# Mutating a minibinder against a gp53-like protein

The target is a gp53-like domain-containing protein from *Blautia*.

Target sequence, possibly a single domain: VQNSALGGRAIQSGRVTITPKPNEPTMKRVTFPKPFKDKADVILTPITSVPGTTVQGVGTDNNTKDGFDAYVKRTNSTETILTWVAIGPM

Starting binder sequence: MSNLSPKEFVDYLEEALEEAIGEGPDEILNLVAAAKALVFQSSYPKKEKKRLKKALRNIKKSVEQKKEEAKKNGSEDEDMLDQIEDIIDDVLSQ

The two are predicted to dock like this:
Amino acid sequence: VQNSALGGRAIQSGRVTITPKPNEPTMKRVTFPKPFKDKADVILTPITSVPGTTVQGVGTDNNTKDGFDAYVKRTNSTETILTWVAIGPM
Amino acid sequence: MSNLSPKEFVDYLEEALEEAIGEGPDEILNLVAAAKALVFQSSYPKKEKKRLKKALRNIKKSVEQKKEEAKKNGSEDEDMLDQIEDIIDDVLSQ
């Protein structure tokens, strides 16, 4: 989303929507609008009114310069919006 | 797997939060949500949580101004700005 002069690193952000399988970590790949030079550090956060109860957890995997796999675990199948913020070299 | 210390991560996030005011409500939401995640993480250093709360307190002032502008202009952004404000309030009550 924006380039920063913080030691050659930049921040990108966005959102991904996942329709979970109940009680099963469910994945969707996120592609960064602009690839980093190397893999990024990602914070993934659910936008939810039911944190810690119905939405039980989120996670990332397969973090590369081009994207990452976003996971959510939820007790039902309600569509879940996850925000992400990625910081990496550019 | 992160190569960033909490201090370094918060340095980046503080700067991004300040810049987000000029970019719009979608960016503000994403960054505010990230700040919430760190503040609610029990193992995150208290000093860095205080920095994030201070930054969110400052952002709240700007969010309130944008919400007033959205009301005047009939902008659909008002709902998202309300959501952002609610998240900030939740974090600051910690």

All structures and effects described here are computed predictions, and none has been tested experimentally.

## Step 1: A16S

Problem: The starting binder is the first baseline. Its A16, in helix 1, just brushes target I11. How would A16S change the interaction?

Solution: It is predicted to weaken it greatly, leaving no reliable bound structure. Serine is more polar than alanine and less suited to a helix, so it may unsettle the packing here.

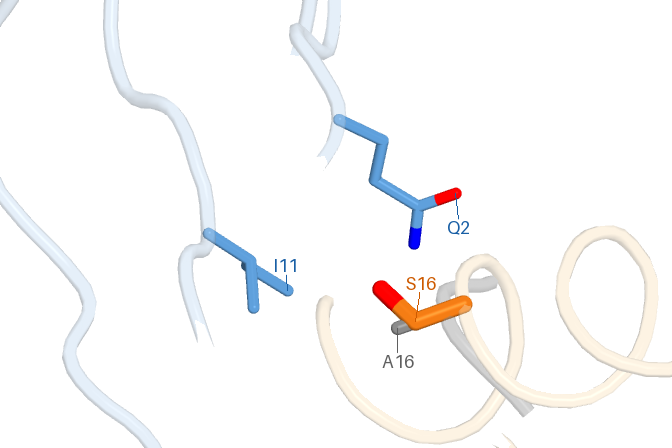
A16S overlaid on the baseline pose near target Q2 and I11, with the old side chain gray, the new one orange and target residues blue. Each close-up shows one of several predicted models, with close polar atoms joined by dashes; the description keeps to bonds found in a majority of the models.

## Step 2: Q83S

Problem: Binder Q83, in helix 4, grazes target I47. Should we expect Q83S to leave binding intact, or change it?

Solution: Expect a large change for the worse. The binder can no longer be placed with confidence. So faint a contact hardly explains this, though serine may destabilize the helix.

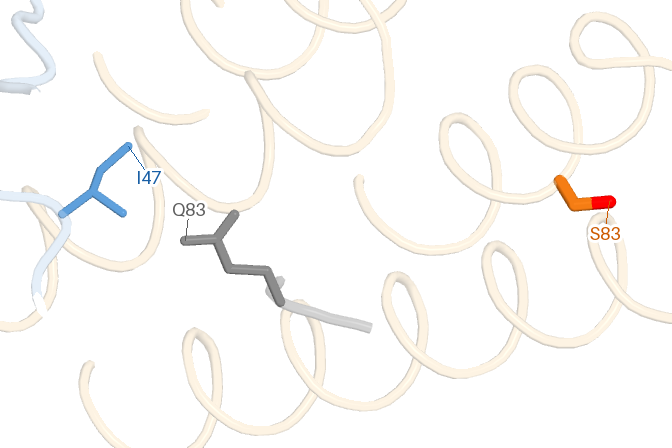
Q83S overlaid on the baseline pose, beside target I47.

## Step 3: M1L

Problem: Binder M1, in the opening loop, lightly touches target K39 and D41. Is M1L likely to reinforce the interaction?

Solution: No, predicted binding stays about the same, and the mutation is not kept. Leucine makes no lasting target contact, suggesting that this terminal side chain contributes little.

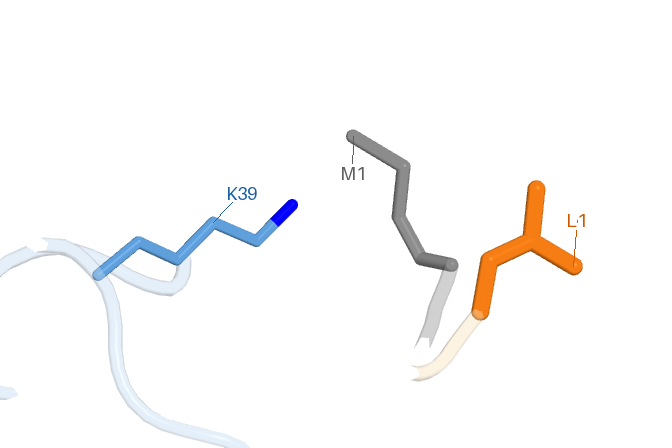
M1L near target K39.

## Step 4: N30L

Problem: Binder N30, in helix 2, hydrogen-bonds to target S13 and lies against S13 and G14. Is N30L tolerated without loss of affinity?

Solution: No, predicted affinity falls sharply, and no dependable complex emerges. Leucine is about the size of asparagine, but its side chain cannot hydrogen-bond, which probably leaves polar groups on this target strand without a partner.

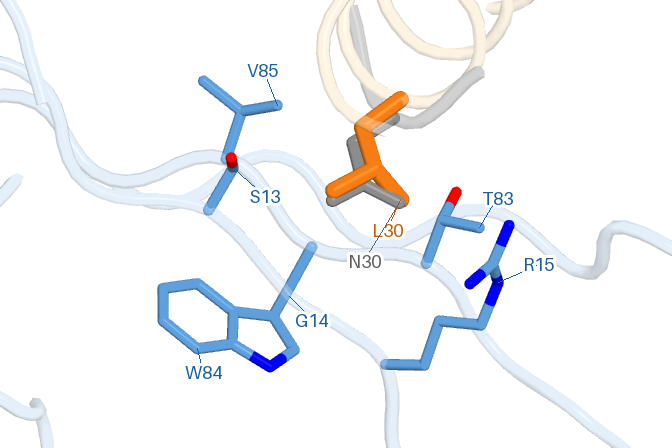
N30L among target residues including S13, G14 and R15.

## Step 5: E15Y

Problem: Binder E15, in helix 1, makes only glancing contact with target L6. Should the E15Y variant bind worse than the baseline?

Solution: Yes, it is predicted to bind far worse, with no trustworthy pose. A bulky aromatic ring may fit poorly where a flexible, charged side chain sat, but the slight original contact leaves the cause unclear.

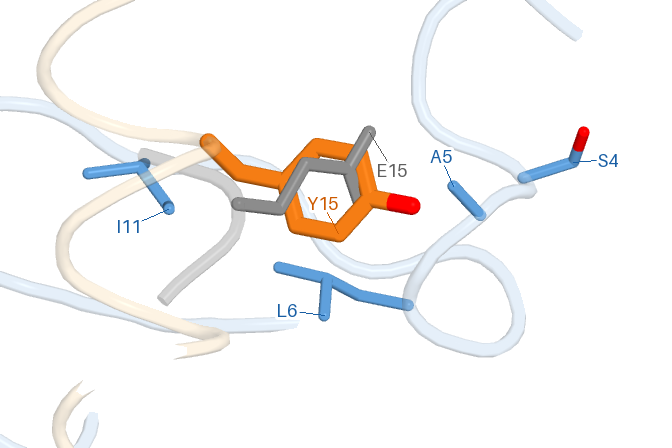
E15Y with target S4, A5, L6 and I11.

## Step 6: A33G

Problem: Binder A33, in helix 2, rests against target T45 and T83, and its backbone hydrogen-bonds to T45. Suppose A33G were introduced. What would happen to binding?

Solution: It is predicted to improve, and A33G joins the baseline. Glycine keeps the backbone hydrogen bond and gives up the packing. Although glycine usually costs helix stability, removing the methyl group may let this helix settle more comfortably against the target's strands.

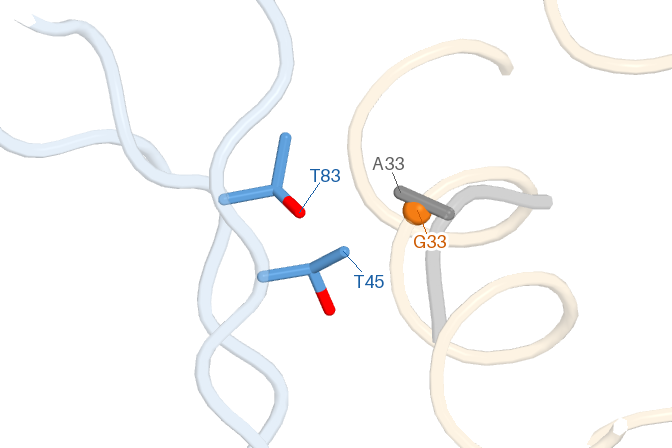
A33G beside target T45 and T83.

## Step 7: K66E

Problem: Binder K66, in helix 3, has no consistent contact with the target. How would adding K66E to the A33G baseline change the interaction?

Solution: It would weaken the modelled interaction severely, leaving the binder's placement uncertain. Direct contacts do not explain this. Reversing the charge might disturb the electrostatic balance of an already acidic binder.

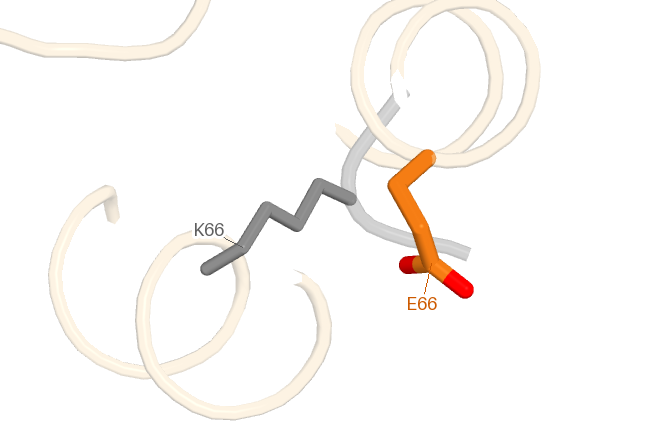
K66E overlaid on the baseline pose, with no target residue close enough to draw.

## Step 8: L29F

Problem: Binder L29, in helix 2, nestles against target R15 and I47. Should we expect L29F to preserve binding, or alter it?

Solution: Expect it to become much worse. No convincing bound arrangement is found. Both side chains are hydrophobic, so the likely difficulty is shape: the larger, rigid ring may not fit where leucine does.

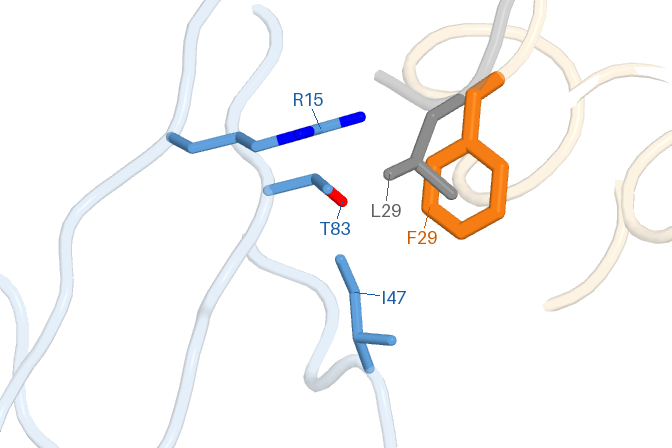
L29F with target R15, I47 and T83.

## Step 9: A37R

Problem: Binder A37, in helix 2, sits against target T45. Is the interaction likely to be reinforced by A37R?

Solution: No, it is predicted to be badly undermined, and the complex loses its well-defined pose. A long, charged arginine probably cannot be accommodated where a methyl group meets the target.

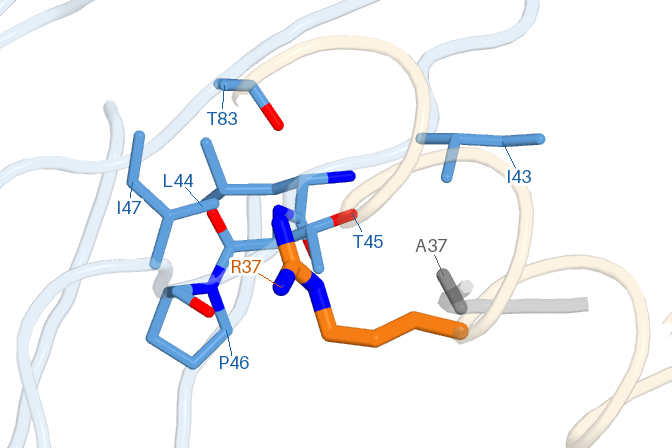
A37R overlaid on the baseline pose, near target I43 through I47 and T83.

## Step 10: E68K

Problem: Binder E68, in helix 3, makes no sustained target contact. Is E68K tolerated without loss of affinity?

Solution: Yes, predicted affinity is essentially unchanged, and the baseline stays as it is. Lysine does not engage the target either. Compared with K66E, this suggests that the effect of a charge reversal on this helix depends on its position or direction.

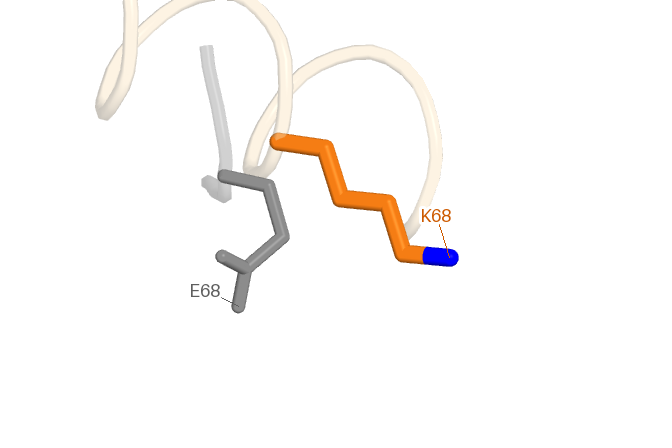
E68K, with no target residue near enough to show.

## Step 11: K36F

Problem: Binder K36, in helix 2, leans on target T45 and hydrogen-bonds to the backbone of target P46. Should the K36F variant bind worse than the baseline?

Solution: Yes, its predicted binding is worse. Phenylalanine packs against target I47 and T83, and the pose shifts. Binder F9 now meets target V85, binder Y12 hydrogen-bonds to target R9, and binder E15 touches target A5. However, binder L4 leaves target R9, and binder D26 loses its salt bridge and backbone hydrogen bond to target R15. The new contacts apparently fail to repay the lost polar ones.

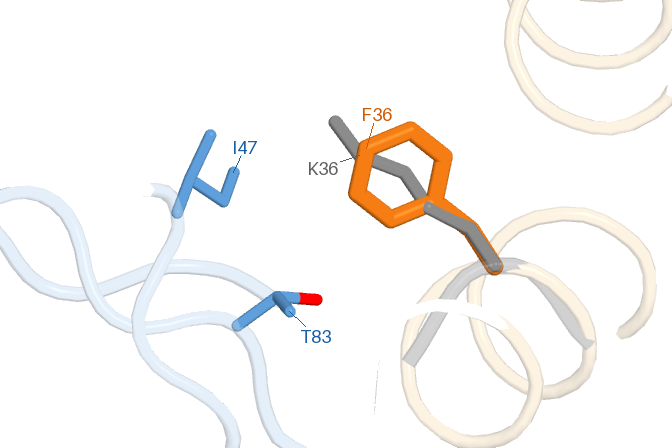
K36F near target I47 and T83, with the baseline binder overlaid on the new pose.

## Step 12: D26T

Problem: Binder D26, in helix 2, holds target R15 through a salt bridge and a backbone hydrogen bond. Suppose D26T were introduced. What would happen to binding?

Solution: It is predicted to weaken drastically, with no credible pose remaining. Neutral threonine cannot form the salt bridge, which suggests that this charge pair helps anchor helix 2.

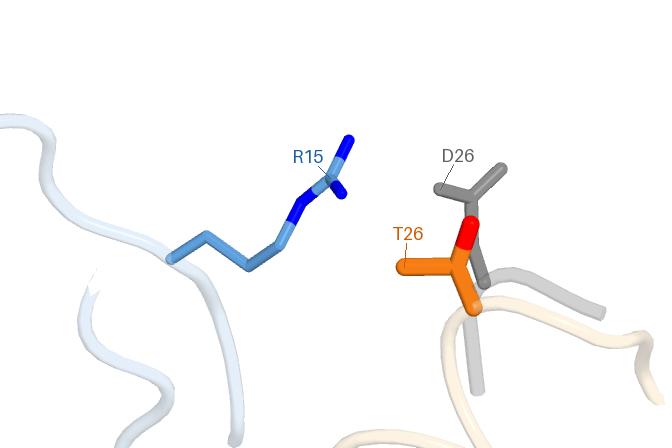
D26T beside target R15.

## Step 13: A37N

Problem: The baseline still has A37 in helix 2, touching target T45. How would A37N change the interaction?

Solution: It would weaken it, according to the prediction. Asparagine contacts target I43 and T45 and hydrogen-bonds to T45 and the backbone of target L44, yet these additions bring no net benefit. Together with A37R, this suggests that a larger, polar side chain costs too much here, perhaps through crowding or the loss of its surrounding water.

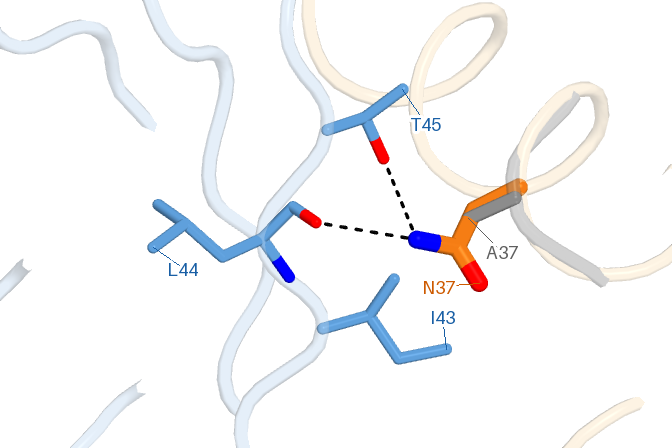
A37N with target I43, L44 and T45.

## Step 14: F9K

Problem: Binder F9, in helix 1, lies against the hydrophobic target residues I43 and I87. Should we expect F9K to leave binding intact, or change it?

Solution: Expect a large change for the better, and F9K joins A33G in the baseline. Lysine gives up the ring's packing and only grazes target D41. Binder L4 gains packing against D41, while binder E27 loses touch with target V1. A positive charge near acidic D41 may help, but no salt bridge appears, so the contacts explain the gain only partly.

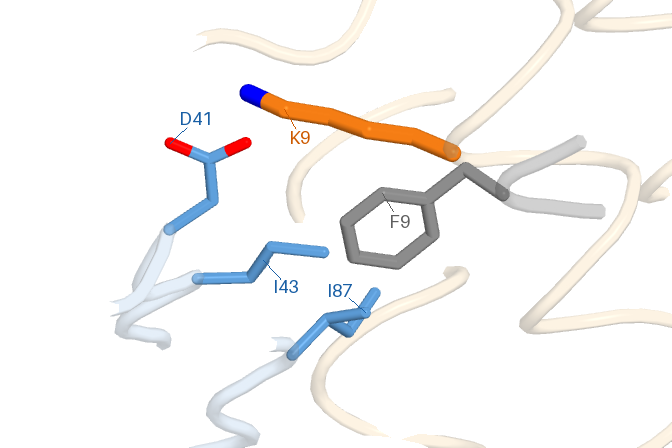
F9K with target D41, I43 and I87.

## Step 15: L4V

Problem: Binder L4, in the opening loop, packs against target D41 and I87 and makes a backbone hydrogen bond to D41. Is L4V likely to reinforce the interaction?

Solution: No, it is predicted to undermine it. Valine keeps these contacts and also touches target R9, so no lost partner accounts for the result. Its shorter side chain may simply fill the space less well.

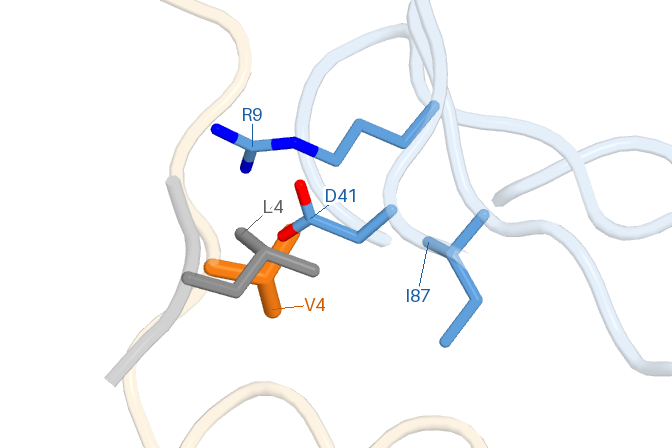
L4V among target R9, D41 and I87.

## Step 16: L4E

Problem: The baseline retains L4, with its backbone bond to target D41 and its packing against target D41 and I87. Is L4E tolerated without loss of affinity?

Solution: No, much of the predicted affinity is lost. Glutamate forms a salt bridge with target R9, and binder K9 forms one with target D41. However, the backbone bond and the packing against D41 and I87 disappear, and the new negative charge lies close to D41. Repulsion and lost hydrophobic contact probably outweigh the salt bridges.

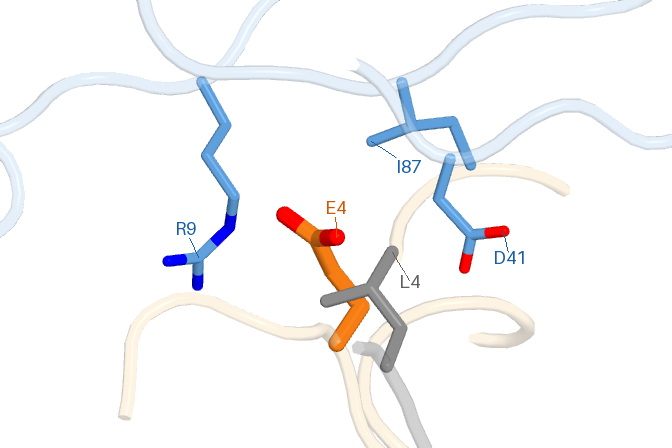
L4E among target R9, D41 and I87.

## Step 17: K36R

Problem: In the current baseline, binder K36 in helix 2 rests on target T45. Should the K36R variant bind worse?

Solution: Yes, it is expected to bind worse. Arginine only skims target T45 and P51. Binder E15 gains packing and a hydrogen bond with target N3, but the binder's own I87 loses contact with target I47. Since the charge is preserved, this result and K36F suggest that lysine's slender shape matters.

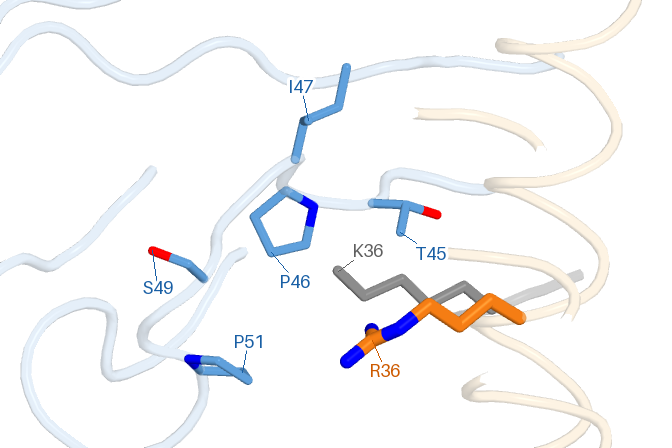
K36R near target residues including T45, I47 and P51.

## The resulting design

The best design carries F9K/A33G. It has a confidently modelled interface and is predicted to bind far better than the starting binder.

Final sequence: MSNLSPKEKVDYLEEALEEAIGEGPDEILNLVGAAKALVFQSSYPKKEKKRLKKALRNIKKSVEQKKEEAKKNGSEDEDMLDQIEDIIDDVLSQ

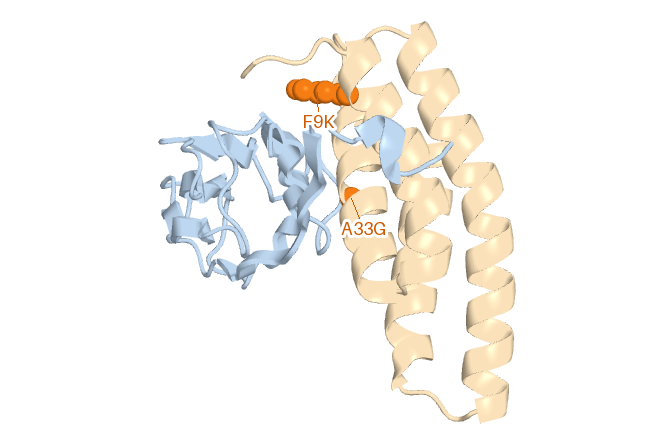
The final complex, with the target pale blue, the binder pale orange and the F9K/A33G positions shown as orange spheres.

## What this target wants from a binder

The predictions favor an interface carried by binder helix 2. At its polar end, they favor acidic D26 opposite target R15 and hydrogen-bonding N30 at target S13 and R15, with leucine at binder position 29 against target R15 and I47. Around target T45, they favor glycine at binder position 33, lysine at 36 and alanine at 37. Binder L31, A34 and L38 cover target I43 and V85, and binder Y12 lies against target L6, R9, I11 and I87, although no step tests these binder positions.

Near target D41, the predictions favor leucine at binder position 4 and lysine over phenylalanine at 9. They argue against extra bulk at binder positions 29, 36 and 37, an acid at 4, and loss of the polar contacts at 26 and 30. They also disfavor E15Y, A16S, K66E and Q83S, so a position with little target contact is not necessarily free to change.